# Varying a minibinder against a RelE/ParE family toxin

Our target was a RelE/ParE family toxin from a type II toxin-antitoxin system: MAIYVLKPFDRNTKVDNIDDAKLCVAALEIMSGVYEANFGGGVYKKRIRLDAGKSGGARAIVAFKMDSHLYFVNGYAKSAVRHAGREISESDLQLYKQLAKQMFSMTSEQVRLAIRFGKMREVKCDG

Our starting binder had 66 residues: SLEEAKRASRLEVERLMKLYGESDSKKERKKLKKDIRINFIMFDLKYPDDTPEDKKLERTYNIIKN

Modelled complex:
Amino acid sequence: MAIYVLKPFDRNTKVDNIDDAKLCVAALEIMSGVYEANFGGGVYKKRIRLDAGKSGGARAIVAFKMDSHLYFVNGYAKSAVRHAGREISESDLQLYKQLAKQMFSMTSEQVRLAIRFGKMREVKCDG
Amino acid sequence: SLEEAKRASRLEVERLMKLYGESDSKKERKKLKKDIRINFIMFDLKYPDDTPEDKKLERTYNIIKN
Repeated sequence: MAIYVLKPFDRNTKVDNIDDAKLCVAALEIMSGVYEANFGGGVYKKRIRLDAGKSGGARAIVAFKMDSHLYFVNGYAKSAVRHAGREISESDLQLYKQLAKQMFSMTSEQVRLAIRFGKMREVKCDG
Repeated sequence: SLEEAKRASRLEVERLMKLYGESDSKKERKKLKKDIRINFIMFDLKYPDDTPEDKKLERTYNIIKN
């Protein structure tokens, strides 16, 4: 099981300065059944807790399947969650489900090429 | 082969882009835009490269999605 982050996630959450440790915690929580929504097709909505405090934090769209990897597909900065509706359009949801299906079928070589060309990056989580 | 799969995927994106450019129907163009988005993103993720051809395809995609 590896953890990957797609470029849109980093771009959209840049202002929140989310470190890899927070991504690792979120990934562990999803694998333990803790998330804000399960949309089916391996697509989840997950809160990314930021620094100390009670506030909501950023949000991630995550693709995850038990015998595969976990992918942070897209994100919403904390400020975006506060100011706009956070509901995912039906067309965006269909896109995420199709992307998840394709990502779950990627070979190790395809994943390496996607990283090489900057489409995603790996997060290392030390146990 | 991987090169054949990439070529097929690119041709499908290009086919949809051509239909989009030829269409006079607002409803049809909206559907084609959605199909182009899905097919281009899958092409870009599964067969990434920095070739001039791939960069040109991406520029065309960015024009259409706007």

The site was mostly helical, running from the target's S91 and D92, past hydrophobic L95, L99, M103 and M106, to F117 and K119. The binder covered it with helix 2 and the following loop. Every structure and outcome here was predicted by computer, and none was tested experimentally.

Each mutant was built on the best binder so far, the baseline, and compared with it. All residues numbered above 66 belong to the target.

## I38V+M42F+D44L

We began with I38V+M42F+D44L, and the predicted effect was strongly negative. On helix 2, I38 had touched the target's Q98, M42 had rested against L99 and Q102, and D44 had formed a salt bridge with K119. The mutant had no reliable pose, so the lost charge pair was only one possible cause.

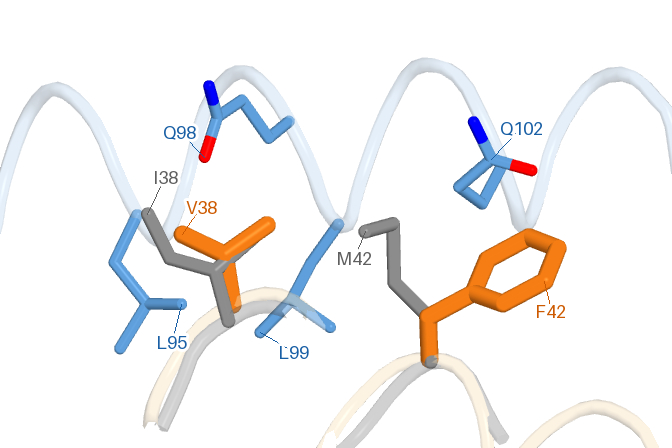
I38V and M42F near target Q98, L99 and Q102, with old side chains gray, new ones orange and target residues blue. Each close-up shows one of several predicted models, with close polar atoms joined by dashes; some don't hold up in repeat predictions, and the text doesn't count them.

## I38T+K46N+D49I

For I38T+K46N+D49I, the predicted effect was negative. I38 had met the target's Q98, K46 had hydrogen-bonded to Q102, and loop residue D49 had grazed F117. The new placement was too uncertain to show what replaced those contacts.

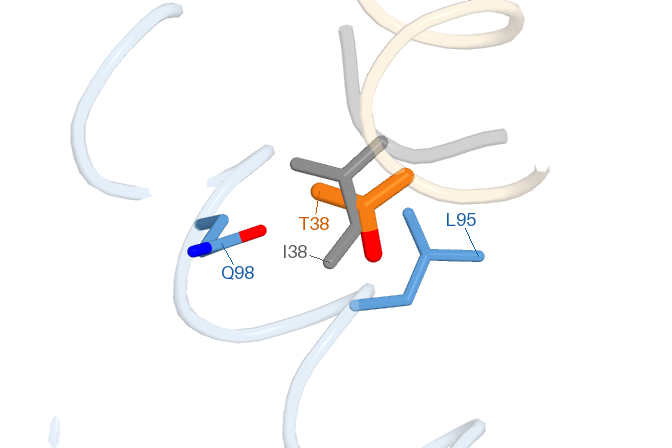
I38T beside target L95 and Q98.

## K46R+P48I+D50T

K46R+P48I+D50T had a strongly negative predicted effect. Besides altering the partner of the target's Q102, it changed the loop, where P48 had lain against L113, F117 and K119, and D50 against F117. No dependable pose emerged to explain the drop.

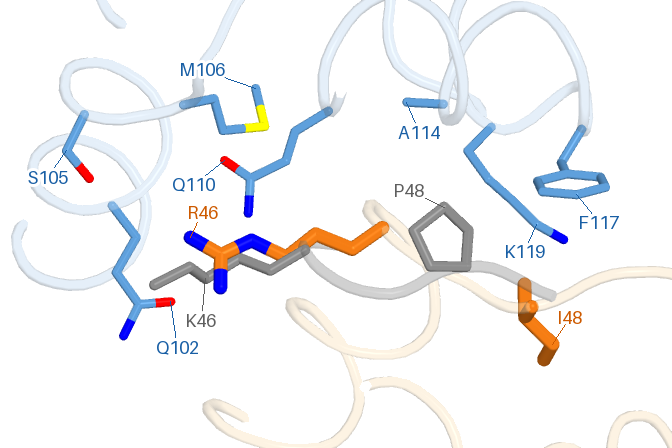
K46R and P48I near target Q102, F117 and K119.

## K46L+P48I

With K46L+P48I, the predicted effect was negative. Leucine could not offer lysine's side-chain hydrogen bond to the target's Q102, and the loop lost its rigid proline. Either might have mattered, but the complex was not confidently modelled.

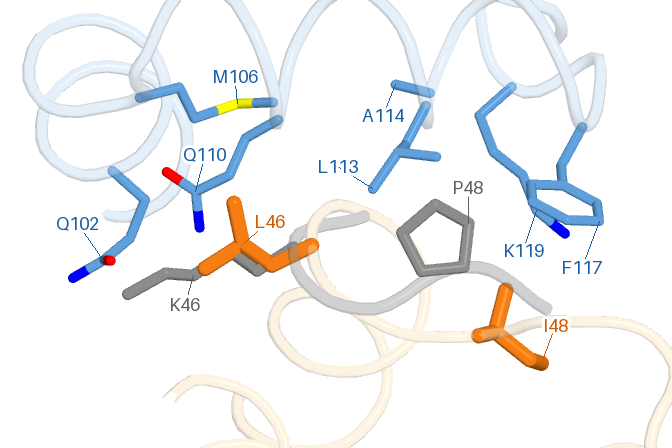
K46L+P48I overlaid on the baseline pose, near target Q102, L113 and F117.

## D44S+L45V

The predicted effect of D44S+L45V was roughly neutral. S44 hydrogen-bonded to the target's K119 in place of the salt bridge, while V45 kept M103 and M106 and reached the target's L6. The binder shifted, losing its R37 and I38 contacts, while its K34, I41 and E58 met the target's D92, P8 and K7, respectively. Gains may have offset losses, and the start remained the baseline.

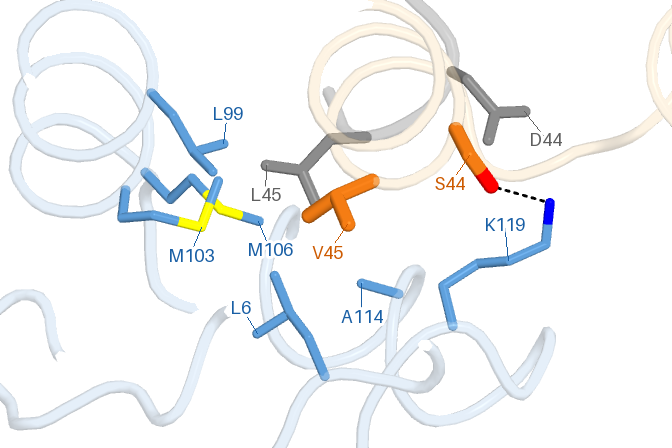
D44S+L45V near target L6, M103, M106 and K119.

## K34I+I38T

Next came K34I+I38T, with a strongly positive predicted effect. On helix 2, K34 had only brushed the target's S91, whereas I34 packed against S91 and Q94. T38 stayed against Q98 and added a hydrogen bond, as its small, hydroxyl-bearing side chain allowed. Farther along, M42 gained M103 and M106, and K46 gained Q110, suggesting a better-seated helix. Neither substitution was tested alone, and both entered the baseline.

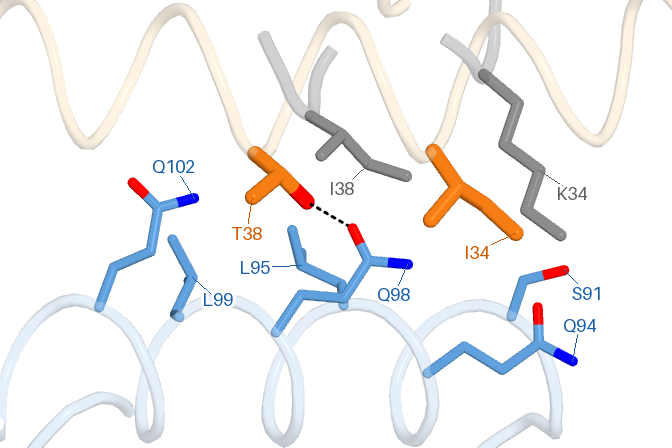
K34I+I38T beside target S91, Q94 and Q98.

## K30N+T38Y+P48E

For K30N+T38Y+P48E, the predicted effect was strongly negative. K30 had hardly reached the target's S91, but T38 had bonded to Q98, and P48 had nestled among L113, A114, F117 and K119. Tyrosine may have been too bulky, though no trustworthy pose was available to show it.

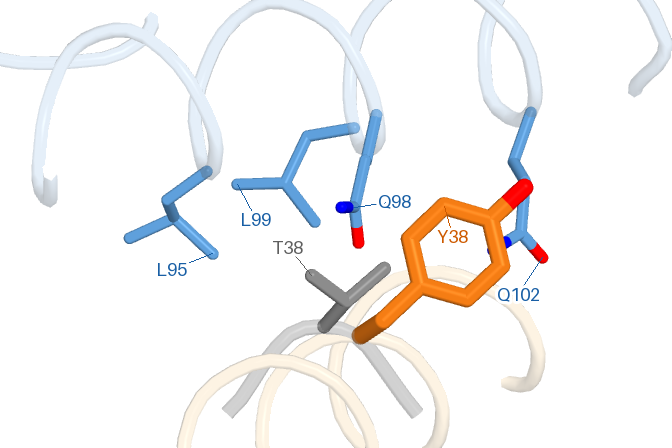
T38Y overlaid on the baseline pose, near target L95 and Q98.

## K46L+P48E+D49I

K46L+P48E+D49I gave a positive predicted effect and became the baseline. L46 still met the target's Q110, E48 retained only F117, and I49 had no stable contact. Elsewhere, I41 gained L95, L45 gained M106, and D44 traded packing against K119 for a backbone hydrogen bond, while D50 lost its salt bridge to K119. The benefit therefore seemed indirect, with no single substitution clearly responsible.

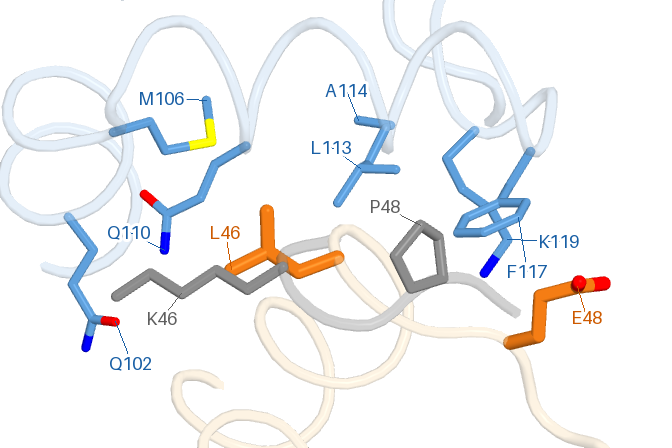
K46L and P48E near target Q110, F117 and K119.

## D44Q+E48Y

With D44Q+E48Y, the predicted effect was strongly negative. Uncharged Q44 kept the backbone hydrogen bond to the target's K119 but lost the salt bridge, Y48 only skimmed F117, and the binder moved. Since the mutant containing D44S had tolerated losing that bridge, charge alone seemed an incomplete explanation.

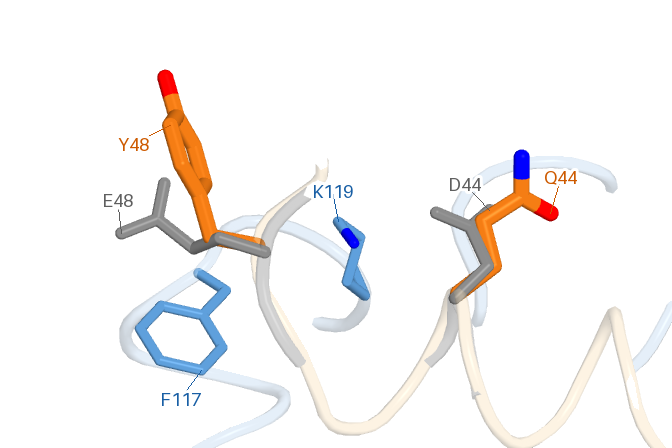
D44Q+E48Y beside target F117 and K119.

## R37M+N62K

The predicted effect of R37M+N62K was strongly negative. R37 had paired with the target's D92 and leaned on L95, whereas N62, on helix 3, had made no lasting contact. Methionine's lack of charge was a plausible cause, although the mutant could not be placed reliably.

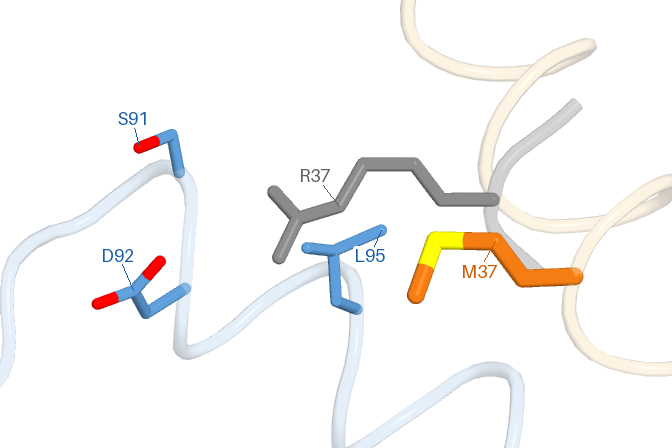
R37M near target S91, D92 and L95.

## D44A+L45E+E48R

D44A+L45E+E48R produced a strongly negative predicted effect. D44 had paired with the target's K119, L45 had touched M106, A114 and K119, and E48 had met F117. Glutamate at 45 probably suited that largely hydrophobic patch poorly, but the uncertain pose left this open.

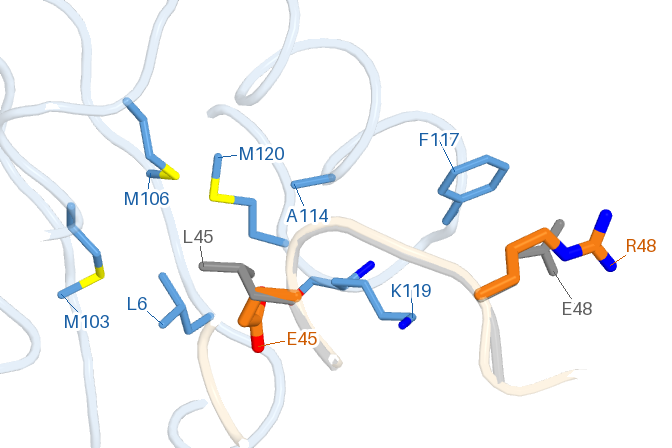
L45E and E48R overlaid on the baseline pose, near target M106, A114 and F117.

## I41T+E48A

For I41T+E48A, the predicted effect was strongly negative. A48 preserved the contact with the target's F117, but T41 held only L99, where isoleucine had spanned L95 and L99. A smaller, polar side chain presumably covered those leucines less well.

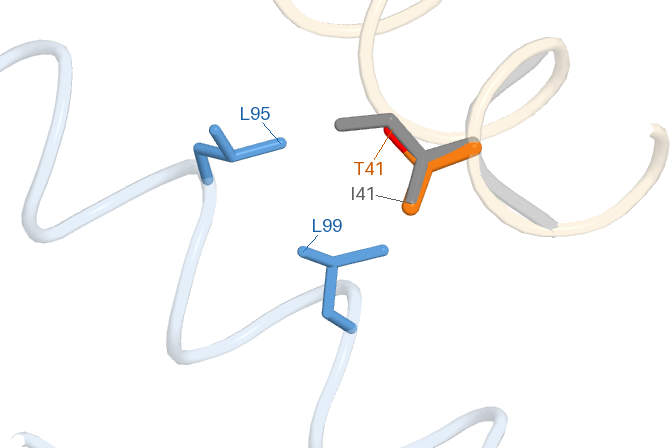
I41T beside target L95 and L99.

## N39Y+M42I

Then came N39Y+M42I, whose predicted effect was strongly negative. On helix 2, N39 had grazed the target's Q102, and Y39 instead rested on Q98. I42 kept L99 and Q102 but exchanged M103 and M106 for L95 and Q98. Branched isoleucine may have lacked methionine's flexible reach.

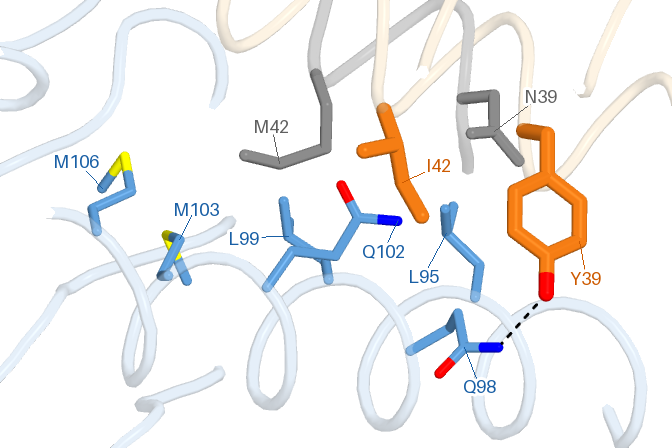
N39Y+M42I near target Q98, L99, M103 and M106.

## T38I+I41L+Y47F

T38I+I41L+Y47F had a strongly negative predicted effect. L41 still covered the target's L95 and L99, but position 38 lost its hydrogen bond to Q98, loop position 47 lost its backbone hydrogen bond to K119, and I34 left Q94. The missing polar contacts offered a likely explanation, though leucine's different shape could have contributed.

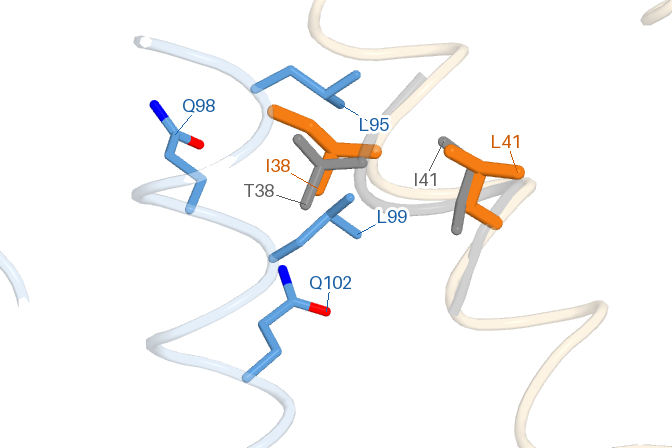
T38I and I41L beside target L95, Q98 and L99.

## L46K+E48R

With L46K+E48R, the predicted effect was positive, and both substitutions joined the baseline. The restored K46 touched the target's M106 as well as Q110, while R48 stayed against F117. The binder's L2, on helix 1, gained L113, and L45 lost A114. Lysine's long chain and charged tip perhaps suited this partly polar surface.

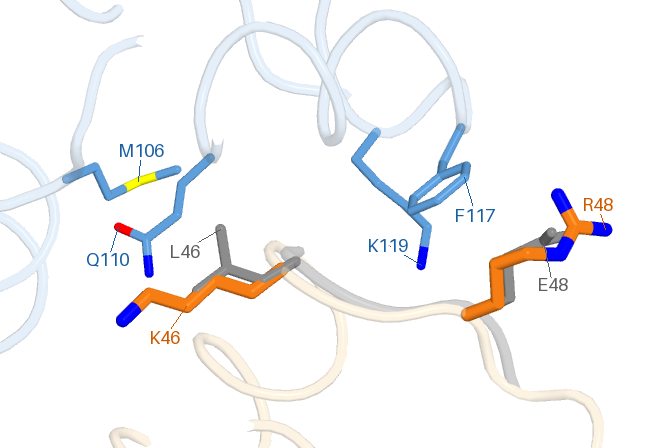
L46K+E48R near target M106, Q110 and F117.

## R48E+N66Q

The predicted effect of R48E+N66Q was about neutral, so the baseline stood. Position 48 met the target's F117 with either charge, the binder's terminal residue still had no steady partner, and its L2 lost L113. This hinted that K46 had mattered more than R48 in the preceding gain.

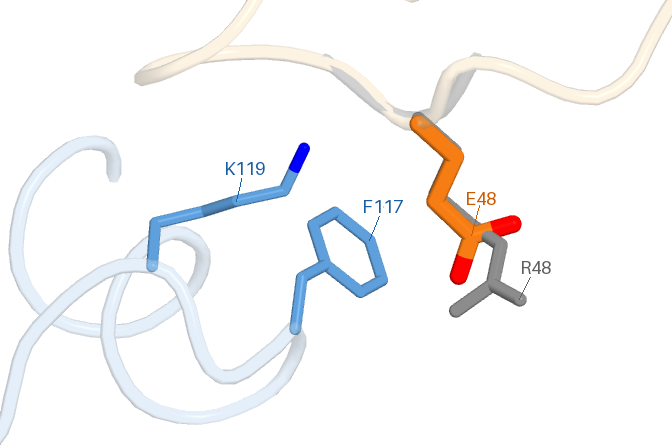
R48E beside target F117 and K119.

## I41R+R48Y

For I41R+R48Y, the predicted effect was strongly negative. R41 kept the target's L99 but lost L95, Y48 remained on F117, and K46 lost Q110. As with threonine, a polar residue at 41 seemed a poor match for the leucines, although tyrosine's share was unresolved.

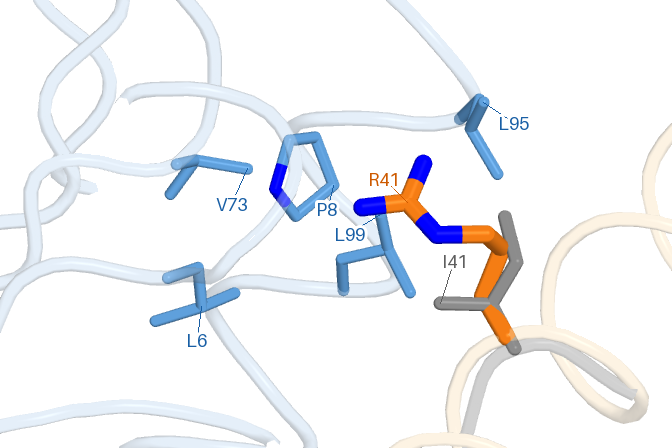
I41R near target L95 and L99.

## K34I+I38T+P48R+D49I

The best design overall came from the L46K+E48R mutant: SLEEAKRASRLEVERLMKLYGESDSKKERKKLKIDIRTNFIMFDLKYRIDTPEDKKLERTYNIIKN

Relative to the start, it carried K34I+I38T+P48R+D49I, with a strongly positive predicted effect and a confidently modelled interface.

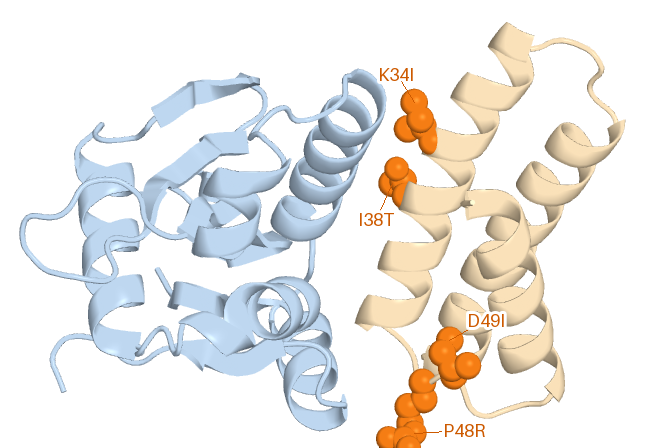
The final complex, with the target pale blue, the binder pale orange and side chains differing from the start as orange spheres.

So what did this target want? The predictions favored a hydrophobic stripe along helix 2: I34 against the target's S91 and Q94, I41 across L95 and L99, and flexible M42 with nonpolar L45 reaching M103 and M106. Around it they favored polar partners: positive R37 for D92, small, hydrogen-bonding T38 for Q98, D44 and Y47 for K119, and long K46 beside Q110. Binder position 48 accepted either charge against F117.

Because substitutions always came in groups, the warnings remained inferences. The predictions disfavored mutants with polar residues at binder position 41, a charge at 45, branched or aromatic replacements at 42, tyrosine at 38 or 48, or nonpolar replacements for R37 and T38.